User: The target is S100 calcium binding protein A8 from Myotis: MLTEMENTLNNFIEIYHKYSKLQGSDHALYGNDFKKLLEDECPHFLQNKNAATWFKELDINRDNAINFQEYLTLVIKVGLHAHDEIHKE

The starting design is a 90-residue minibinder: SRQADLNFAALLVILFNQLIGFYKENLRKALASRDKAKAREVLDADVRTGDELVRETRETASRMESQEAKRMIEGVLREFEAVIRASKAA

Structure prediction before any mutation:
């Protein structure tokens, strides 16, 4: 039986794979796919930035795709924002 | 709530441990790379992103009610900072 944390991590992995494309041996999340991920899964996160701006900031290695490491950076940032919003209530 | 802080801290520990793994692998690749300029560029990006994440995470932690959650977060952040320092020094 998986713990709540293990299920949560699996859900993040599942989301990445739902929107990313397999190119060779690696999954990659391209601009249009990234936009759809944000719109479907993180609709309240964008704040004053659009998806293209976030894509550019997360594409650290400048290959026009978001790898899983860059996606984890997004997940942390989204989580920090969401948790801060809870405390503002 | 204190329980919401604890749940979130546990998630952050997992996420940061995954990032620590990626940063360590990037450091290993950089040390083995023949293209030292590109290797430095990768590590510098990791350092910049990592420093930003640490700062932002400590800001959120400072507003938490649970001291246990704060301790959990600080523990993993110290581990992450150690990898960032190694990446700076390489």
């Amino acid at each position: 039986m998986l713990t709540e944390m293990e299920n949560t991590l699996n859900n993040f992995i599942e989301i990445y794979h739902k929107y990313s494309k397999l190119q060779g041996s690696d999954h990659a999340l391209y601009g249009n796919d990234f936009k759809k991920l944000l719109e479907d899964e993180c609709p309240h996160f964008l704040q004053n930035k659009n998806a293209a701006t976030w894509f550019k900031e997360l594409d650290i290695n400048r290959d026009n795709a978001i790898n899983f490491q860059e996606y984890l950076t997004l997940v942390i940032k989204v989580g920090l924002h969401a948790h801060d919003e809870i405390h503002k209530e | 709530s204190r329980q919401a802080d604890l749940n979130f801290a546990a998630l952050l520990v997992i996420l940061f441990n995954q990032l620590i793994g990626f940063y360590k692998e990037n450091l290993r690749k950089a040390l083995a790379s023949r293209d030292k300029a590109k290797a430095r560029e990768v590590l510098d990006a990791d350092v910049r992103t990592g420093d930003e994440l640490v700062r932002e995470t400590r800001e959120t932690a400072s507003r938490m009610e649970s001291q246990e959650a704060k301790r959990m977060i600080e523990g993993v952040l110290r581990e992450f900072e150690a990898v960032i320092r190694a990446s700076k020094a390489a």

Where do they meet?

Expert: Binder helix 1 lays nonpolar side chains along the target's M5, L9, F12, L72, I76 and L80. Helix 2 shares that surface and adds polar contacts with target Q69, K77 and D84. Nothing here is measured in a lab; structures and effects alike are computed.

User: Where does L11->F + F16->M + T60->Y stand relative to the start?

Expert: Behind it in predicted binding. On helix 1, positions 11 and 16 still meet target F12 and I76. On helix 2, Y60 trades threonine's hydrogen bond to target D84 for bonds to H83 and H87. Binder D5, L19 and T57 each lose a contact, perhaps because the new side chains shift the fit.

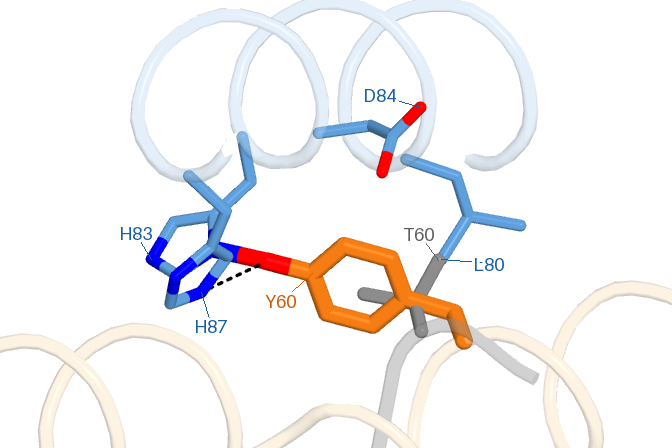
T60->Y with target L80, H83, D84 and H87, showing the old side chain gray, the new one orange and target residues blue. These views use one predicted model apiece and draw its polar contacts as dashes; the discussion ignores those that don't recur across predictions.

User: How does E52->D affect recognition of the target?

Expert: Predicted recognition looks essentially the same. The shorter acid on helix 2 keeps the salt bridge to target K77. The start remains the current lead.

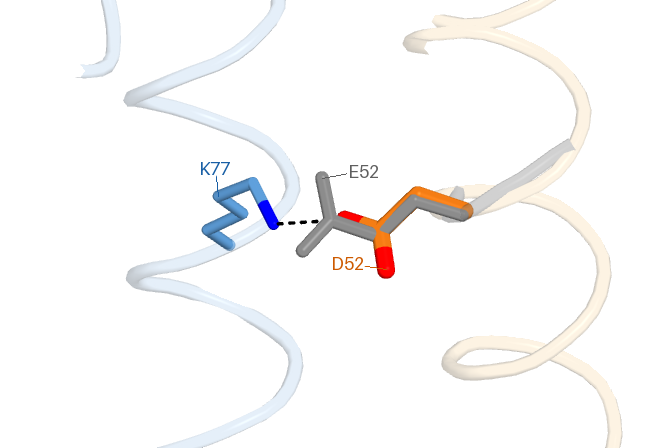
E52->D beside target K77.

User: Would F16->I + T49->F + L53->H strengthen the grip?

Expert: No, the predicted grip is far weaker. Originally, F16 meets target I76, T49 meets I60, and L53 lies against T73, I76 and K77. The mutant cannot be placed reliably, so its contacts are unknown. Polar histidine may suit leucine's niche poorly, but no swap is isolated.

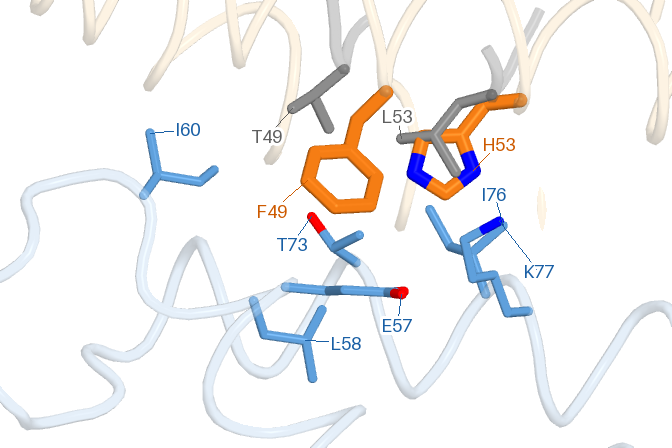
L53->H and T49->F with target E57, L58, I60, T73, I76 and K77.

User: Where does A4->N + F8->Y + T49->M stand?

Expert: Behind the current lead, as modelled. Position 4 on helix 1 loses its faint touch on target H83. F8 covers target G79, L80 and H83, whereas Y8 keeps only H83, and position 49 moves from target I60 to T73 and K77. Tyrosine's hydroxyl may fit that nonpolar patch badly, though any of these swaps could contribute.

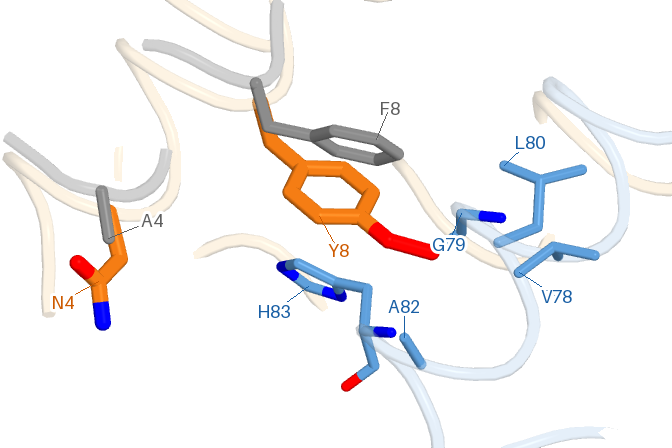
F8->Y and A4->N with target V78, G79, L80, A82 and H83.

User: What does R63->K do to recognition?

Expert: Little, by prediction. Arginine on helix 2 forms a salt bridge with target D84, which lysine hardly reaches, suggesting that this bridge matters little.

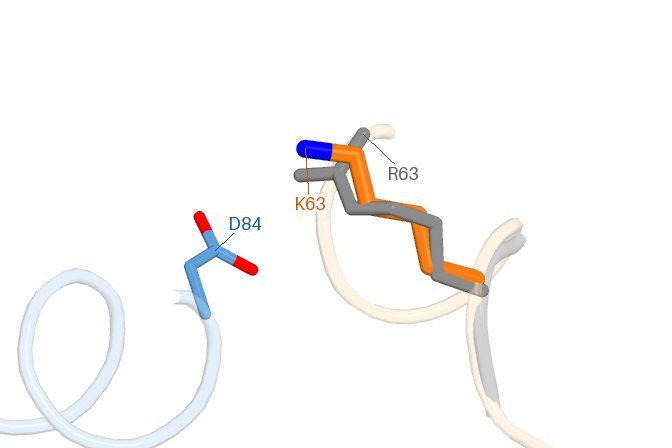
R63->K beside target D84.

User: Would L11->M tighten the hold?

Expert: No, predicted binding stays roughly where it is. Flexible methionine keeps leucine's contact with target F12 and also reaches M5, without evident benefit.

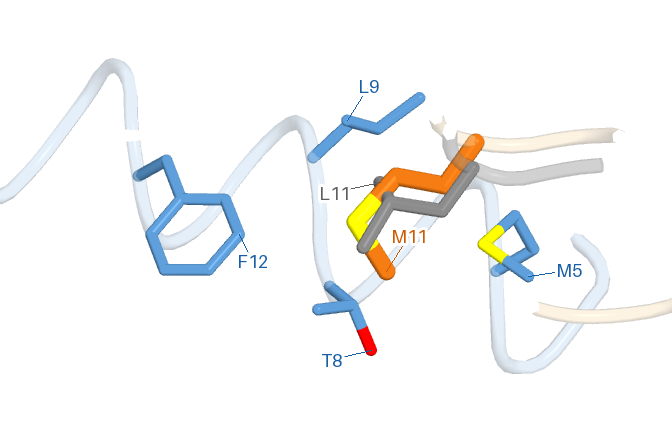
L11->M with target M5, T8, L9 and F12.

User: How does I14->L compare with the current lead?

Expert: They are level in computed binding. This helix 1 position keeps target M5 and lets go of L9, so that contact seems dispensable.

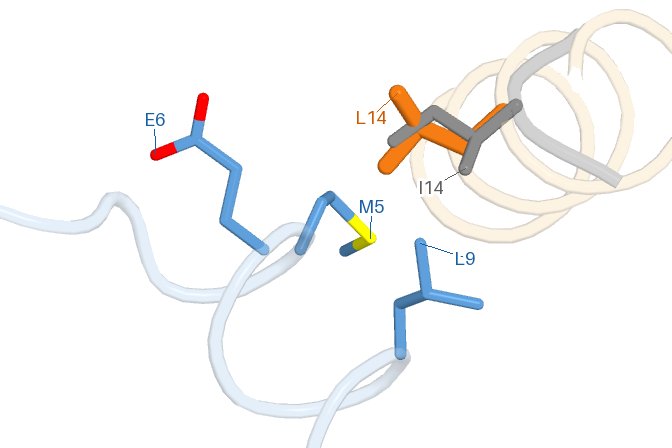
I14->L with target M5, E6 and L9.

User: What is the effect of E52->W on recognition?

Expert: Recognition is predicted to suffer. Tryptophan gives up the salt bridge to target K77 and finds no stable partner. Binder L53 and E56 also lose K77, so the bulky ring may disturb its neighbours.

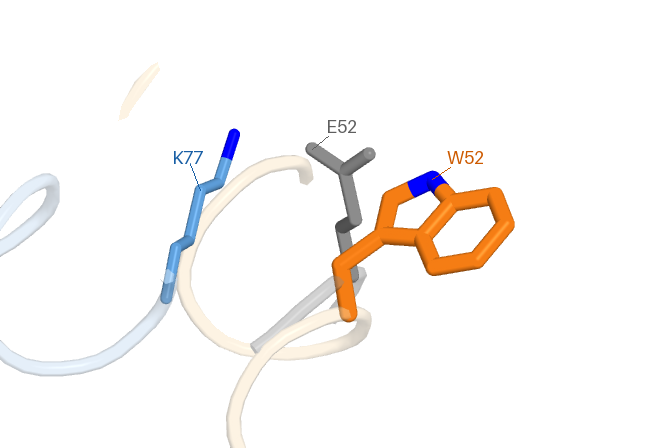
E52->W beside target K77.

User: Would N7->I + D46->M + T60->K strengthen the grip?

Expert: Yes, predicted binding strengthens, and this mutant becomes the current lead. On helix 2, M46 exchanges aspartate's hydrogen bond to target Q69 for nonpolar packing against I60. K60 still rests on target L80 and D84, without threonine's hydrogen bond. Position 7 on helix 1 only grazes target M5, and now E4.

Nearby, binder F22 shifts from target F68 and L72 to I60 and N67, while binder Q18 picks up L72. Better packing around target I60 is a plausible cause, but the swaps share the credit.

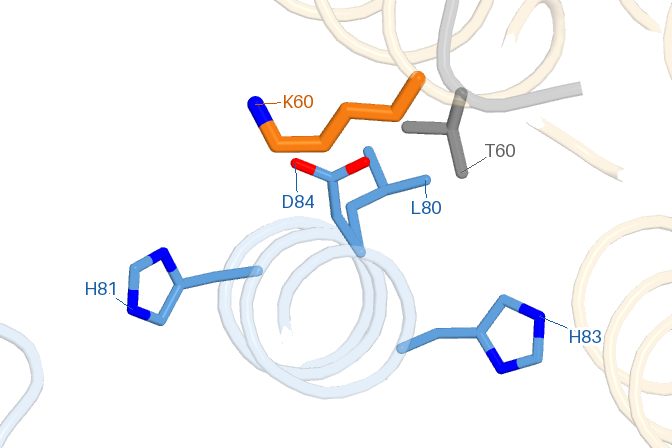
T60->K with target L80, H81, H83 and D84.

User: Where does V42->R stand against this new lead?

Expert: Far behind in predicted binding. Valine on helix 2 sits against the target's loop residues N61 and R62. Arginine merely brushes N61, and binder F22 loses target I60 and E70. A long, positive side chain probably fits poorly beside the target's own arginine.

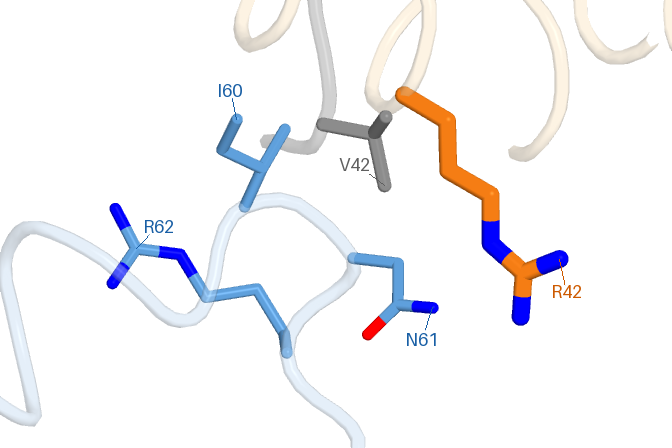
V42->R with target I60, N61 and R62.

User: How does A45->L affect recognition?

Expert: Modelled recognition suffers badly. Both side chains reach target I60 from helix 2, but with leucine, binder K38 loses target R62, and binder T49 loses both I60 and its hydrogen bond to the target's E57 backbone. The extra bulk may wedge the helix away from the loop.

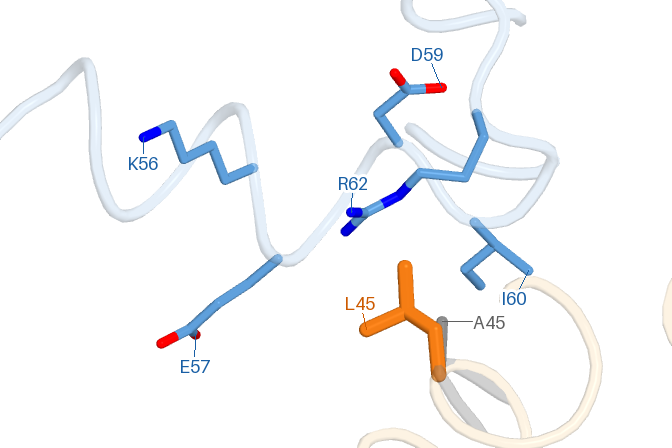
A45->L with target K56, E57, D59, I60 and R62.

User: Would F16->W + T57->V + R63->T give a firmer hold?

Expert: No, the expected hold is weaker. Position 16 still meets target I76, and position 57 on helix 2 still meets L80. T63 drops the bridge to target D84, and binder D5 loses its bond to target H87. Since R63->K is tolerated, tryptophan's bulk may matter more than the bridge, though the swaps are not separated.

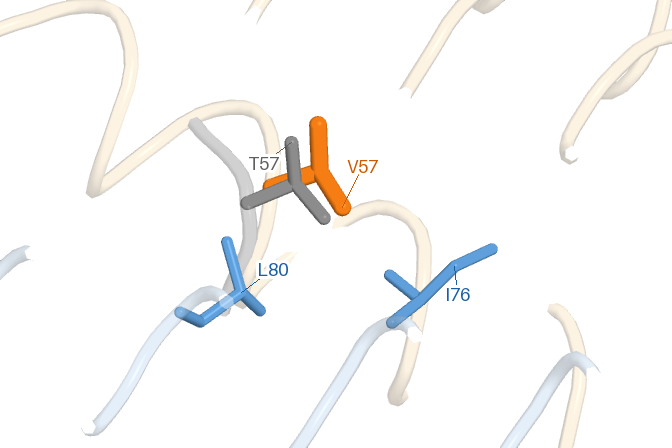
T57->V with target I76 and L80.

User: Where does L11->M + M46->D + K60->T land?

Expert: Far behind the current lead, by prediction. M11 keeps target F12 but loses M5. D46 and T60 recover their hydrogen bonds to target Q69 and D84, while binder positions 46 and 22 both leave target I60. L11->M alone changes little in the starting design, which points to the reversals at 46 and 60, without distinguishing them.

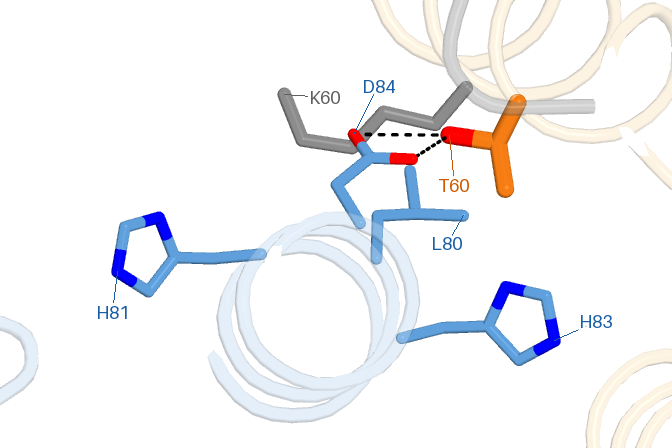
K60->T with target L80, H81, H83 and D84.

User: What does I7->T do to recognition?

Expert: Predicted recognition improves, making this the current lead. Isoleucine skims target E4 and M5, and the smaller, more polar threonine skims only M5. The contacts do not explain the gain.

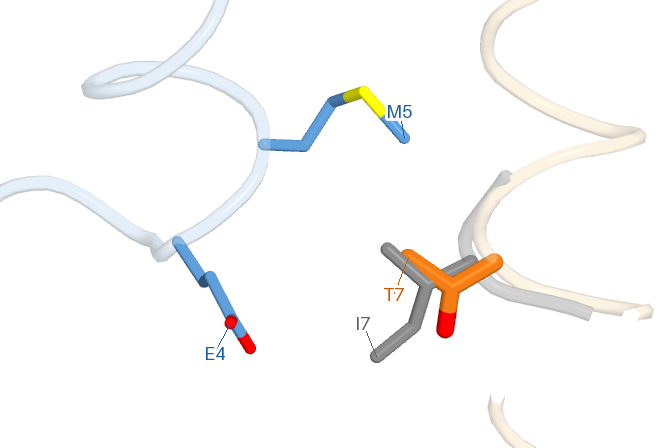
I7->T with target E4 and M5.

User: Would L11->M strengthen the grip in this background?

Expert: No, computed binding stays about the same, so the current lead keeps leucine. Contact moves from target M5 and L9 to L9 and F12, apparently an even exchange of nonpolar surface.

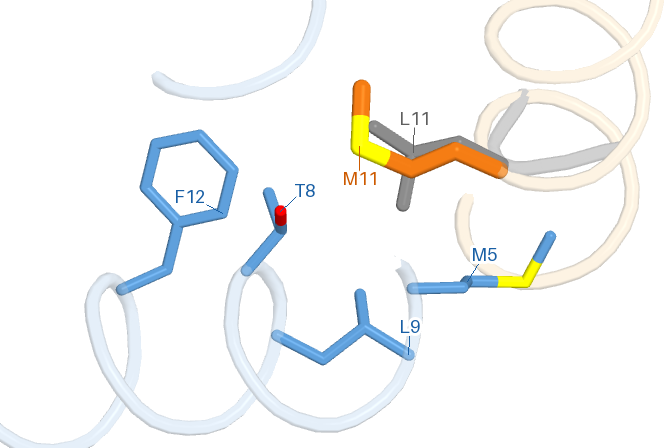
L11->M with target M5, T8, L9 and F12.

User: How does V42->N + M46->N + E52->Y compare?

Expert: It falls far behind in the predictions. In the current lead, V42 meets target N61 and R62, M46 meets I60, and E52 pairs with K77. No trustworthy arrangement emerges for the mutant. Polar asparagines may spoil the loop packing, and tyrosine may crowd position 52, but both are inferences.

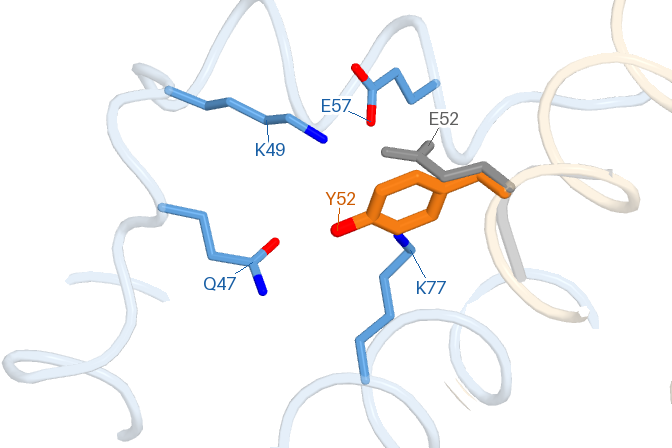
E52->Y, laid onto the earlier design's pose, with target Q47, K49, E57 and K77.

User: How does Q18->V + K38->N + E52->Q affect recognition?

Expert: Predicted recognition is essentially unchanged, and the current lead stays. Position 18 on helix 1 keeps target L72, while on helix 2 the shorter N38 scarcely reaches lysine's partner, target R62. Neutral Q52 loses the bridge to target K77 but also removes a negative charge near target E57, and those effects may cancel.

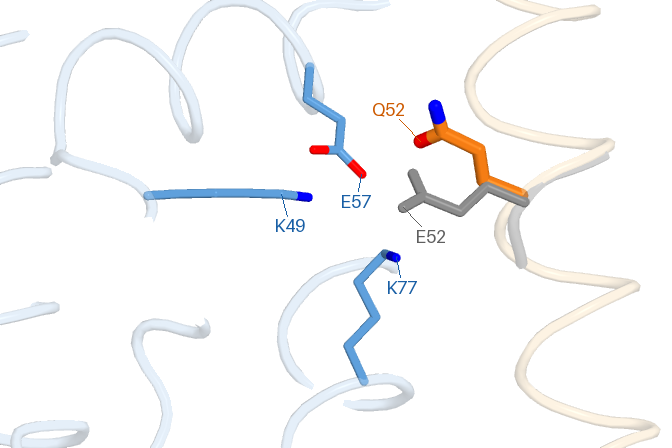
E52->Q with target K49, E57 and K77.

User: Which design is best overall?

Expert: The one carrying N7->T + D46->M + T60->K, which has a confidently modelled interface and is predicted to bind far better than the start: SRQADLTFAALLVILFNQLIGFYKENLRKALASRDKAKAREVLDAMVRTGDELVRETREKASRMESQEAKRMIEGVLREFEAVIRASKAA

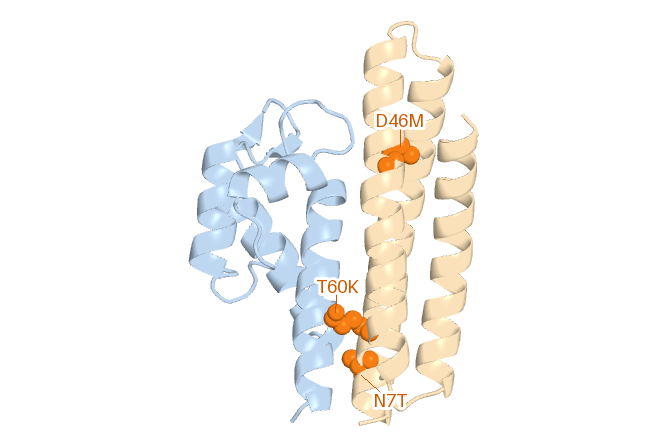
The whole final complex, with the target pale blue, the binder pale orange and side chains that differ from the start as orange spheres.

User: What does this target want from a binder?

Expert: The predictions favor a nonpolar face, with binder F8, L12, L15, F16, L19 and L53 covering target L72, I76 and L80. They also favor a close fit at the target's I60 to R62 loop, using compact V42, small A45, methionine at 46 and aromatic F22, with T49 bonding to the backbone nearby. Lysine at 60 is favored in company with M46, and threonine over isoleucine at 7.

At the edges, binder D5 bonds to target H83 and H87, and binder E52 and E56 pair with target K77. Binder positions 11, 14, 52 and 63 tolerate conservative swaps. The predictions argue against arginine at 42, added bulk at 45, a large ring at 52, and restoring the original polar pair at 46 and 60.